Designing a minibinder against a DUF4258 domain-containing protein

The binder covers one face of a target helix, where alanine and aromatic side chains lie among glutamine and arginines, together with neighbouring loops that supply a proline and another arginine. The target is a DUF4258 domain-containing protein from Rhizobiales bacterium UBA3134.

Target sequence: MLTDPSPAAAPMSARQAEAFFRYLLASERLRLDFAGHARTRLGERALSANDVRTLLGEGRVMSSPRRVDGLGRSKYTLEGGIAGLDDAPPATARIVVLAAPRQPLVRVLTAMRVADRSSR

Starting binder, 67 residues: SEELLRRGLDAAREFARLFEELDRREPRLGREEAARMQSRVYDALEVAVRLRSEVVRAAREEARRQQ

Modelled complex:
């Protein structure tokens, strides 16, 4: 059941988290929440909640999990392609999320567009 | 192919079965037993997601051939 147990469970690995995020999106169980300044950063960087969903469904988890609280949540960094602004070519975006095993709630901590090396 | 789709559906069903079993049994399991079951559940999920991706890719290739 996708509930909030008192978790003693080990963090999901990067591969397991990728599969879980894809499952949550495909099963329509995903619940997104945006921490503090994350929603402001989305606006500043012309990123949408749909771009975040694209990363969760098609992106790669780039980091090992790091447990960040006693509720079993860990940080995961995802990167992947998103549609370009207006007529611009596709871009790469990065998000950092908090997630825990079997929990449908995924909290976005930050989001950004990843510029290539020439643009810094 | 029809066999790839069938294997993908079987993998999805196996994941769902294991996930429900974990939910049912977890209150009665010790921490390490629950962690081991969770690992198996997520390994099954990884297989199911991988096969689904292969099914989608195969369907796209077939559609291109028929244009």
């Amino acid at each position: 059941m996708l509930t909030d147990p008192s978790p003693a469970a080990a963090p999901m690995s990067a591969r397991q988290a990728e599969a879980f995020f894809r499952y949550l999106l495909a099963s329509e169980r995903l619940r997104l929440d945006f921490a503090g300044h994350a929603r402001t950063r989305l606006g500043e960087r012309a990123l949408s909640a749909n771009d975040v969903r694209t990363l969760l469904g098609e992106g790669r988890v780039m980091s090992s999990p790091r447990r960040v609280d006693g509720l079993g949540r860990s940080k995961y960094t995802l990167e992947g392609g998103i549609a370009g602004l207006d007529d611009a070519p596709p871009a790469t975006a990065r998000i950092v999320v908090l997630a825990a095993p079997r929990q449908p709630l995924v909290r976005v901590l930050t989001a950004m567009r990843v510029a290539d090396r020439s643009s810094r | 192919s029809e066999e790839l789709l069938r294997r993908g559906l079987d993998a999805a069903r196996e994941f769902a079965r294991l996930f429900e079993e974990l939910d049912r049994r977890e209150p009665r399991l010790g921490r390490e037993e629950a962690a081991r079951m969770q690992s198996r559940v997520y390994d099954a999920l990884e297989v199911a997601v991988r096969l689904r991706s292969e099914v989608v890719r195969a369907a796209r290739e077939e559609a291109r051939r028929q244009q």

Every structure and binding outcome here comes from computation, not from experiment.

At the start, the binder's first helix sets Phe15 against target Tyr23 and surrounds target Arg102 with Phe19, Leu22, Asp23 and Glu26. Its second helix lays Tyr42, Leu45, Glu46 and Val49 along the target helix, while Arg31 and Gln38 reach the loops. Each design is made from, and compared with, the best so far, called the template. All substitutions are in the binder, and target residues are marked as such.

1. Do Arg31→Trp, Gln38→Ile and Val49→Phe cost us anything in binding? Prediction: Yes, a great deal. In the template, Arg31 touches target Ala8, Gln38 hydrogen-bonds to the backbone of target Ala10, and Val49 rests on target Ala19 and Arg22. Isoleucine cannot make that hydrogen bond, and the aromatics add bulk, but the variant has no reliable pose to show which matters.

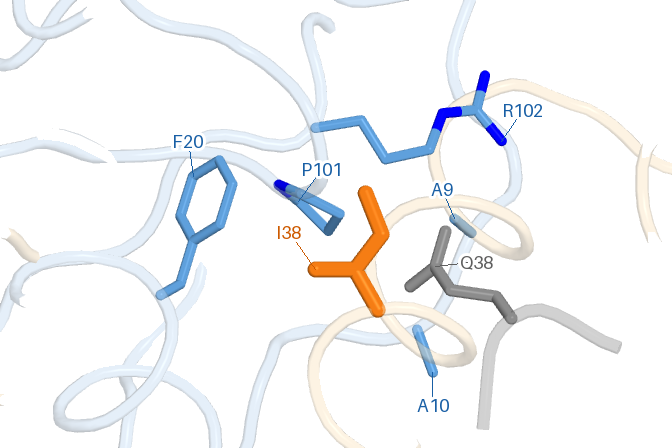
Gln38→Ile is overlaid on the template's pose, with the old side chain gray, the new one orange, and target residues including Ala10 and Pro101 blue. These views use one predicted model apiece and draw its polar contacts as dashes; the discussion ignores those that don't recur across predictions.

2. Suppose Leu45→Met and Glu46→Phe are introduced. What happens to binding? Prediction: It likely improves, and this becomes the template. Met45 covers target Ala19, Phe20 and Tyr23, as leucine does. Phe46 gives up glutamate's contact with target Arg15 and only grazes target Ala19. The binder gains packing on target Tyr23 and Ala26 but loses it on target Ala8 and Pro101, a trade that does not clearly explain the gain.

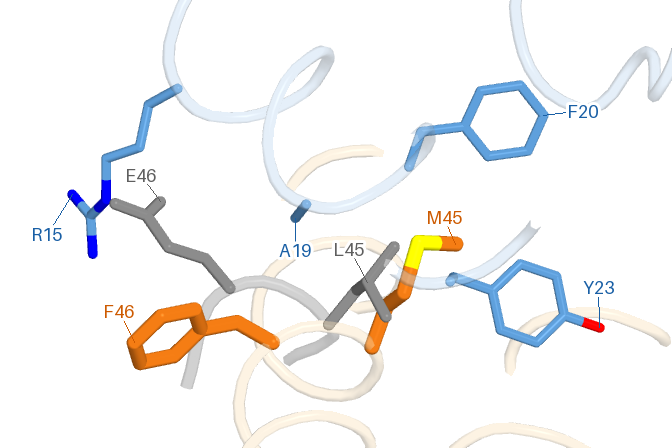
Leu45→Met and Glu46→Phe are shown with target Arg15, Ala19, Phe20 and Tyr23.

3. How does binding shift, if at all, with Leu22→Phe and Phe46→Val? Prediction: It shifts upward, and both are carried forward. Phe22, like leucine, lies against target Arg102. Val46 settles onto target Gln16 and Ala19, Asp43 gains a hydrogen bond to target Gln16, and Gln38 and Tyr42 regain target Pro101. The smaller valine may let the helices sit closer, though either substitution could be responsible.

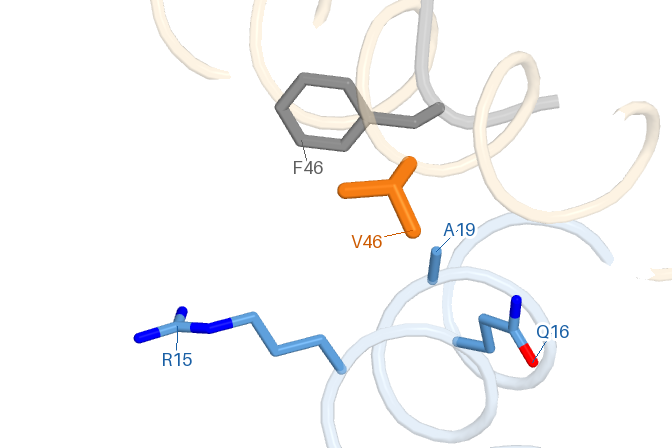
Phe46→Val is shown with target Arg15, Gln16 and Ala19.

4. Does Met45→Leu weaken or strengthen binding? Prediction: It strengthens it, so leucine returns to the template. Both side chains contact target Ala19, Phe20 and Tyr23. Branched, less flexible leucine may fit this hydrophobic patch better, which suggests that design 2 gains in spite of its methionine.

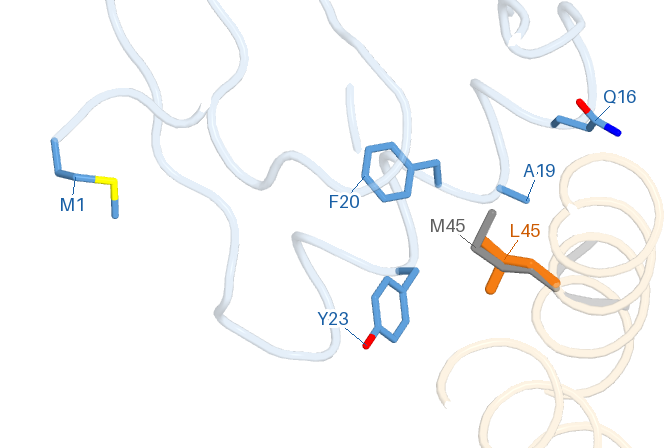
Met45→Leu is shown with target Ala19, Phe20 and Tyr23.

5. Is there a binding cost to Phe22→Ile, Ala35→Leu and Val46→Arg? Prediction: Yes, a large one, and no dependable pose emerges. In the template, Phe22 meets target Arg102, Ala35 brushes target Ala10, and Val46 sits against target Arg15, Gln16 and Ala19. Arginine at 46 could crowd that site and repel target Arg15, but its effect is not isolated.

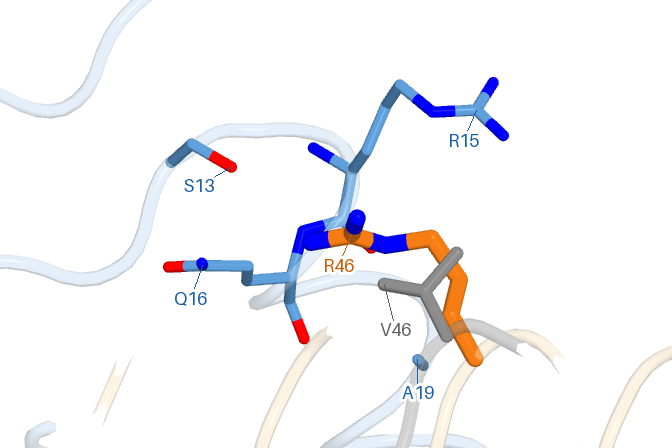
Val46→Arg is overlaid on the template's pose near target Arg15, Gln16 and Ala19.

6. Suppose Phe19→Asp is introduced. What happens to binding? Prediction: Probably little change, and the template stays. Position 19 trades packing on target Arg102 for contact with target Met1, so its aromatic ring appears dispensable.

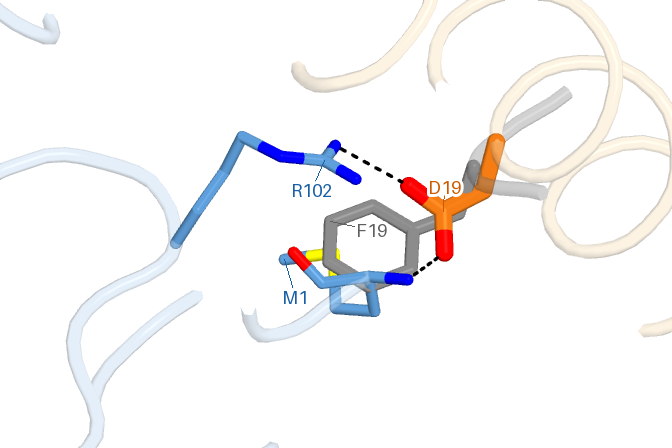
Phe19→Asp is shown with target Met1 and Arg102.

7. How does binding shift, if at all, with Ala35→Trp, Gln38→Leu and Asp43→Asn? Prediction: It shifts sharply downward. The variant cannot be placed with any certainty. Leucine lacks the amide that links Gln38 to target Ala10, tryptophan may crowd the same loop, and asparagine removes the charge from a partner of target Gln16. Any of these could contribute.

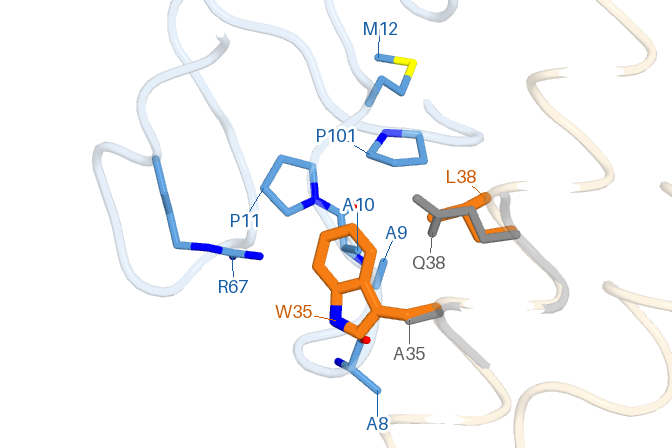
Gln38→Leu and Ala35→Trp are overlaid on the template's pose near target Ala8 through Met12 and Pro101.

8. Does Phe22→Tyr weaken or strengthen binding? Prediction: Neither; it is about steady, and Phe22 stays. Either ring lies against target Arg102, so the hydroxyl seems to add little. Arg31 loses its contact with target Ala8, and Ser39 its backbone hydrogen bond to target Gln16, without evident cost.

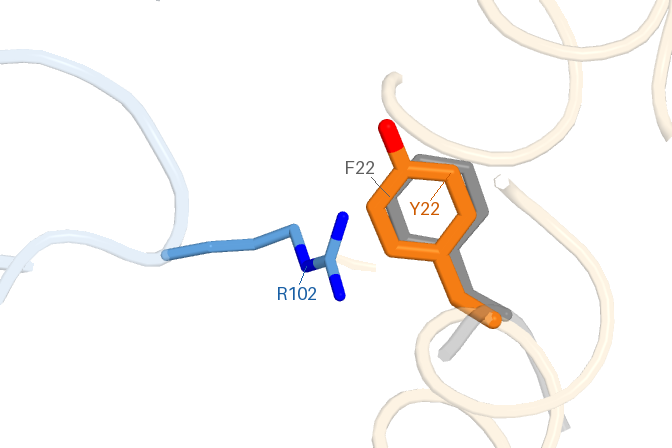
Phe22→Tyr is shown with target Arg102.

9. Do Phe19→Asp, Gln38→Tyr and Tyr42→Met cost us anything in binding? Prediction: Yes, much is lost. Asp19 forms a salt bridge with target Arg102, while Glu26 loses its own. Tyr38 lies against the target loops but lacks the hydrogen bond to target Ala10. Met42 keeps target Met12, Gln16 and Phe20, yet gives up target Pro101 and tyrosine's bond to the backbone of target Arg102. Since Phe19→Asp alone is neutral, suspicion falls on the other two.

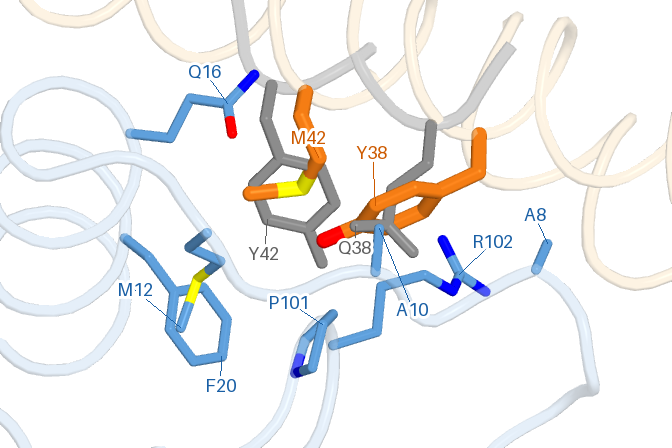
Tyr42→Met and Gln38→Tyr are shown with target Ala10, Met12, Gln16, Phe20, Pro101 and Arg102.

10. Suppose Ser39→Asp is introduced. What happens to binding? Prediction: Probably very little, and Ser39 stays. A side-chain hydrogen bond to target Gln16 replaces one from the binder's backbone, apparently an even exchange.

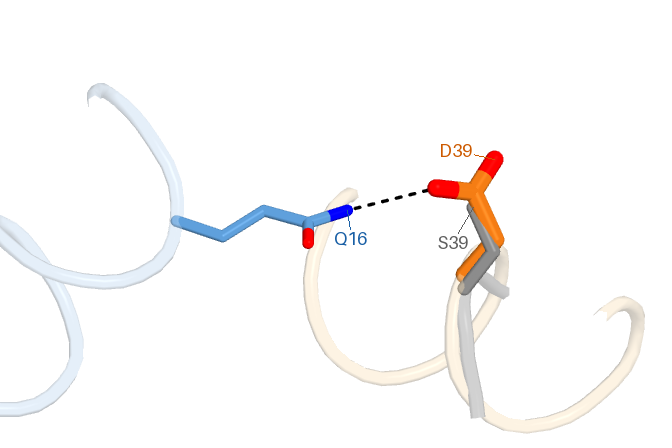
Ser39→Asp is shown with target Gln16.

11. Can you tell how binding shifts, if at all, with Tyr42→Trp and Leu45→Lys? Prediction: It shifts far downward, leaving no trustworthy pose. Lysine would bring a charge into leucine's hydrophobic seat on target Ala19, Phe20 and Tyr23. Tryptophan may also be too large for tyrosine's place beside target Met12 and Gln16.

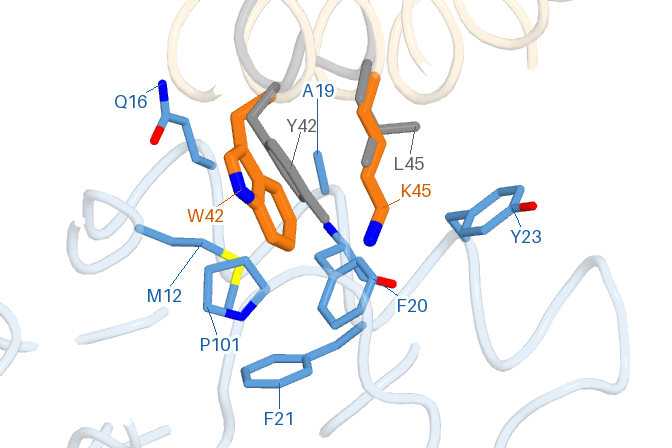
Tyr42→Trp and Leu45→Lys are overlaid on the template's pose near target Met12, Gln16, Ala19, Phe20 and Tyr23.

12. Do Glu26→Asp and Val49→Met weaken or strengthen binding? Prediction: They weaken it. The shorter Asp26 loses the salt bridge to target Arg102, while Met49 adds target Tyr23 to valine's contacts. Arg52 gains target Ala26, and Arg31 leaves target Ala8. Either the lost bridge or a nudge from the longer methionine could outweigh the added packing.

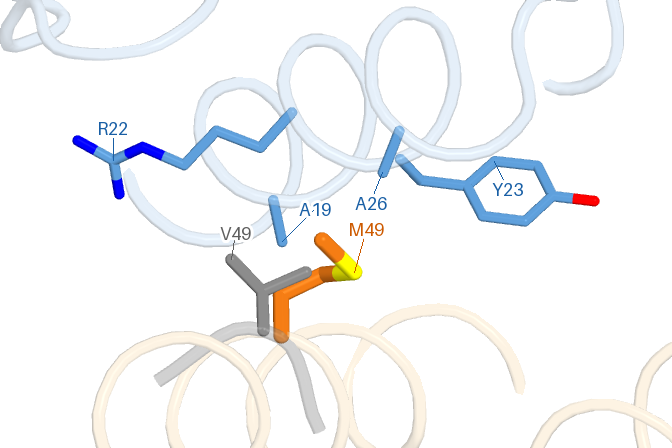
Val49→Met is shown with target Ala19, Arg22, Tyr23 and Ala26.

13. Is there a binding cost to Asp23→Arg, Gln38→Arg and Tyr42→Phe? Prediction: Yes, a heavy one, and the binder's placement becomes uncertain. Asp23 pairs with target Arg102 in the template, and Gln38 touches neighbouring target Pro101, so the new arginines may be repelled. Phenylalanine also lacks the hydroxyl that bonds to the backbone of target Arg102.

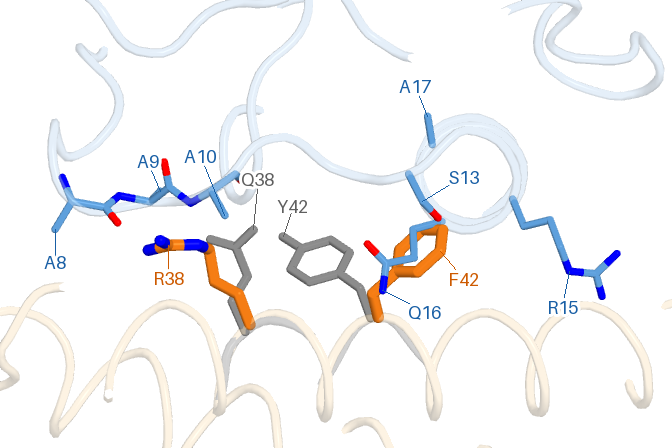
Tyr42→Phe and Gln38→Arg are overlaid on the template's pose near target Ala10, Arg15 and Gln16.

14. Suppose Phe15→Trp and Gln38→Ile are introduced. What happens to binding? Prediction: It probably weakens greatly. With no reliable pose, the cause is open: tryptophan may not fit where Phe15 meets target Tyr23, and isoleucine again removes the polar group facing target Ala10.

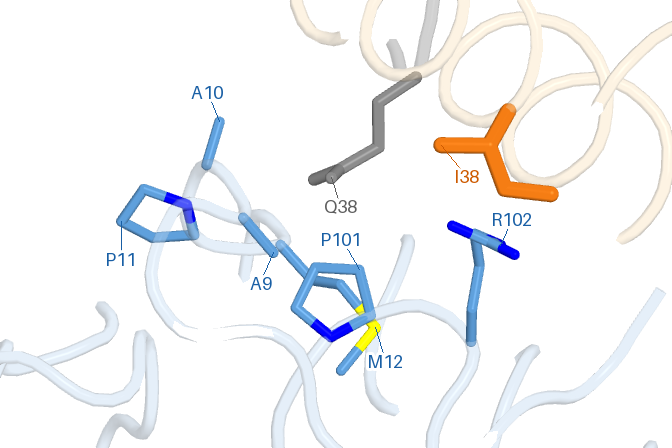
Gln38→Ile is shown with target Ala10, Met12, Pro101 and Arg102.

15. How does binding shift, if at all, with Phe19→Asp, Asp23→Glu and Tyr42→Leu? Prediction: It shifts upward, and all three enter the template. Asp19 takes over the salt bridge to target Arg102, which Glu23 only grazes and Glu26 no longer pairs with. Leu42 keeps just target Met12 and Gln16 from tyrosine's contacts, and Gln38 loses its bond to target Ala10. These losses leave the gain hard to explain; a better-placed acid or a more compact fit at 42 may help.

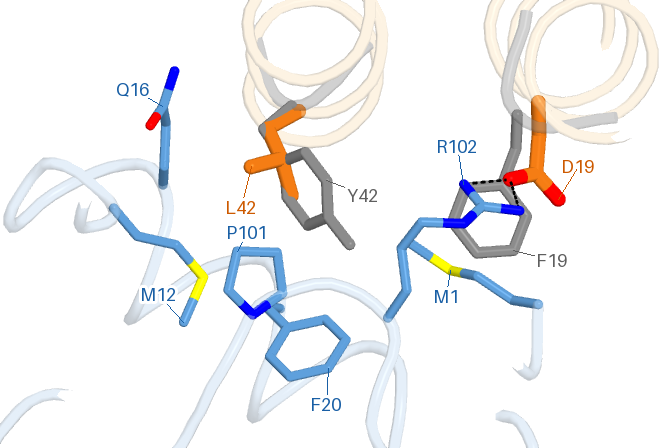
Tyr42→Leu and Phe19→Asp are shown with target Met12, Gln16, Phe20 and Arg102.

16. Does Gln38→Tyr weaken or strengthen binding? Prediction: It weakens it, so Gln38 stays. Tyrosine keeps target Pro101, adds target Met1 and Arg102, and hydrogen-bonds to the latter's backbone. Glu23 bonds to target Met1 and Glu26 regains its salt bridge, but Asp19 loses its own and Leu45 leaves target Phe20. The ring seems to win its contacts by disturbing more useful ones.

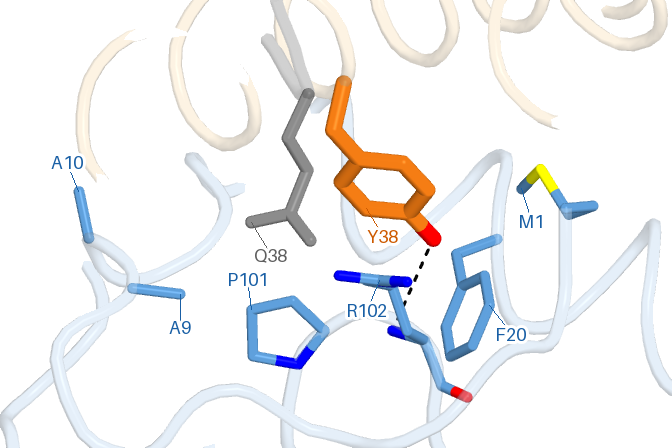
Gln38→Tyr is shown with target Met1, Phe20, Pro101 and Arg102.

The best overall is design 15, predicted to bind far better than the start, with a well-defined modelled interface. It carries Phe19→Asp, Leu22→Phe, Asp23→Glu, Tyr42→Leu and Glu46→Val.

Final binder: SEELLRRGLDAAREFARLDEEFERREPRLGREEAARMQSRVLDALVVAVRLRSEVVRAAREEARRQQ

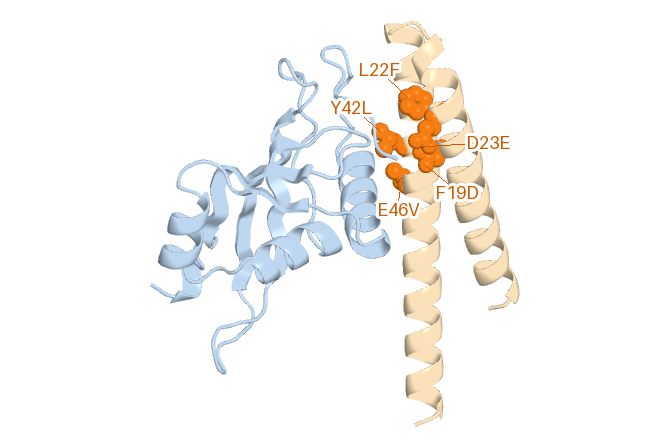
The final complex shows the target in pale blue and the binder in pale orange, with side chains that differ from the start as orange spheres.

Along the target helix, the predictions favor compact hydrophobic side chains: Leu42 on target Met12 and Gln16, Leu45 on target Ala19, Phe20 and Tyr23, and Val46 and Val49 around target Ala19. Of these, only Leu45 is supported by a single substitution. Phe15 covers target Tyr23, while polar residues at 39 and 43 hydrogen-bond to target Gln16. At target Arg102, the predictions favor an aromatic ring at 22 and an acid within reach, here Asp19.

They also favor keeping Gln38 beside target Pro101, since every design that replaces it fares worse, although only tyrosine is tested alone. Designs that add tryptophan or positive charge to the interface are predicted to bind far worse, so both are best avoided, with the caution that each comes alongside other substitutions.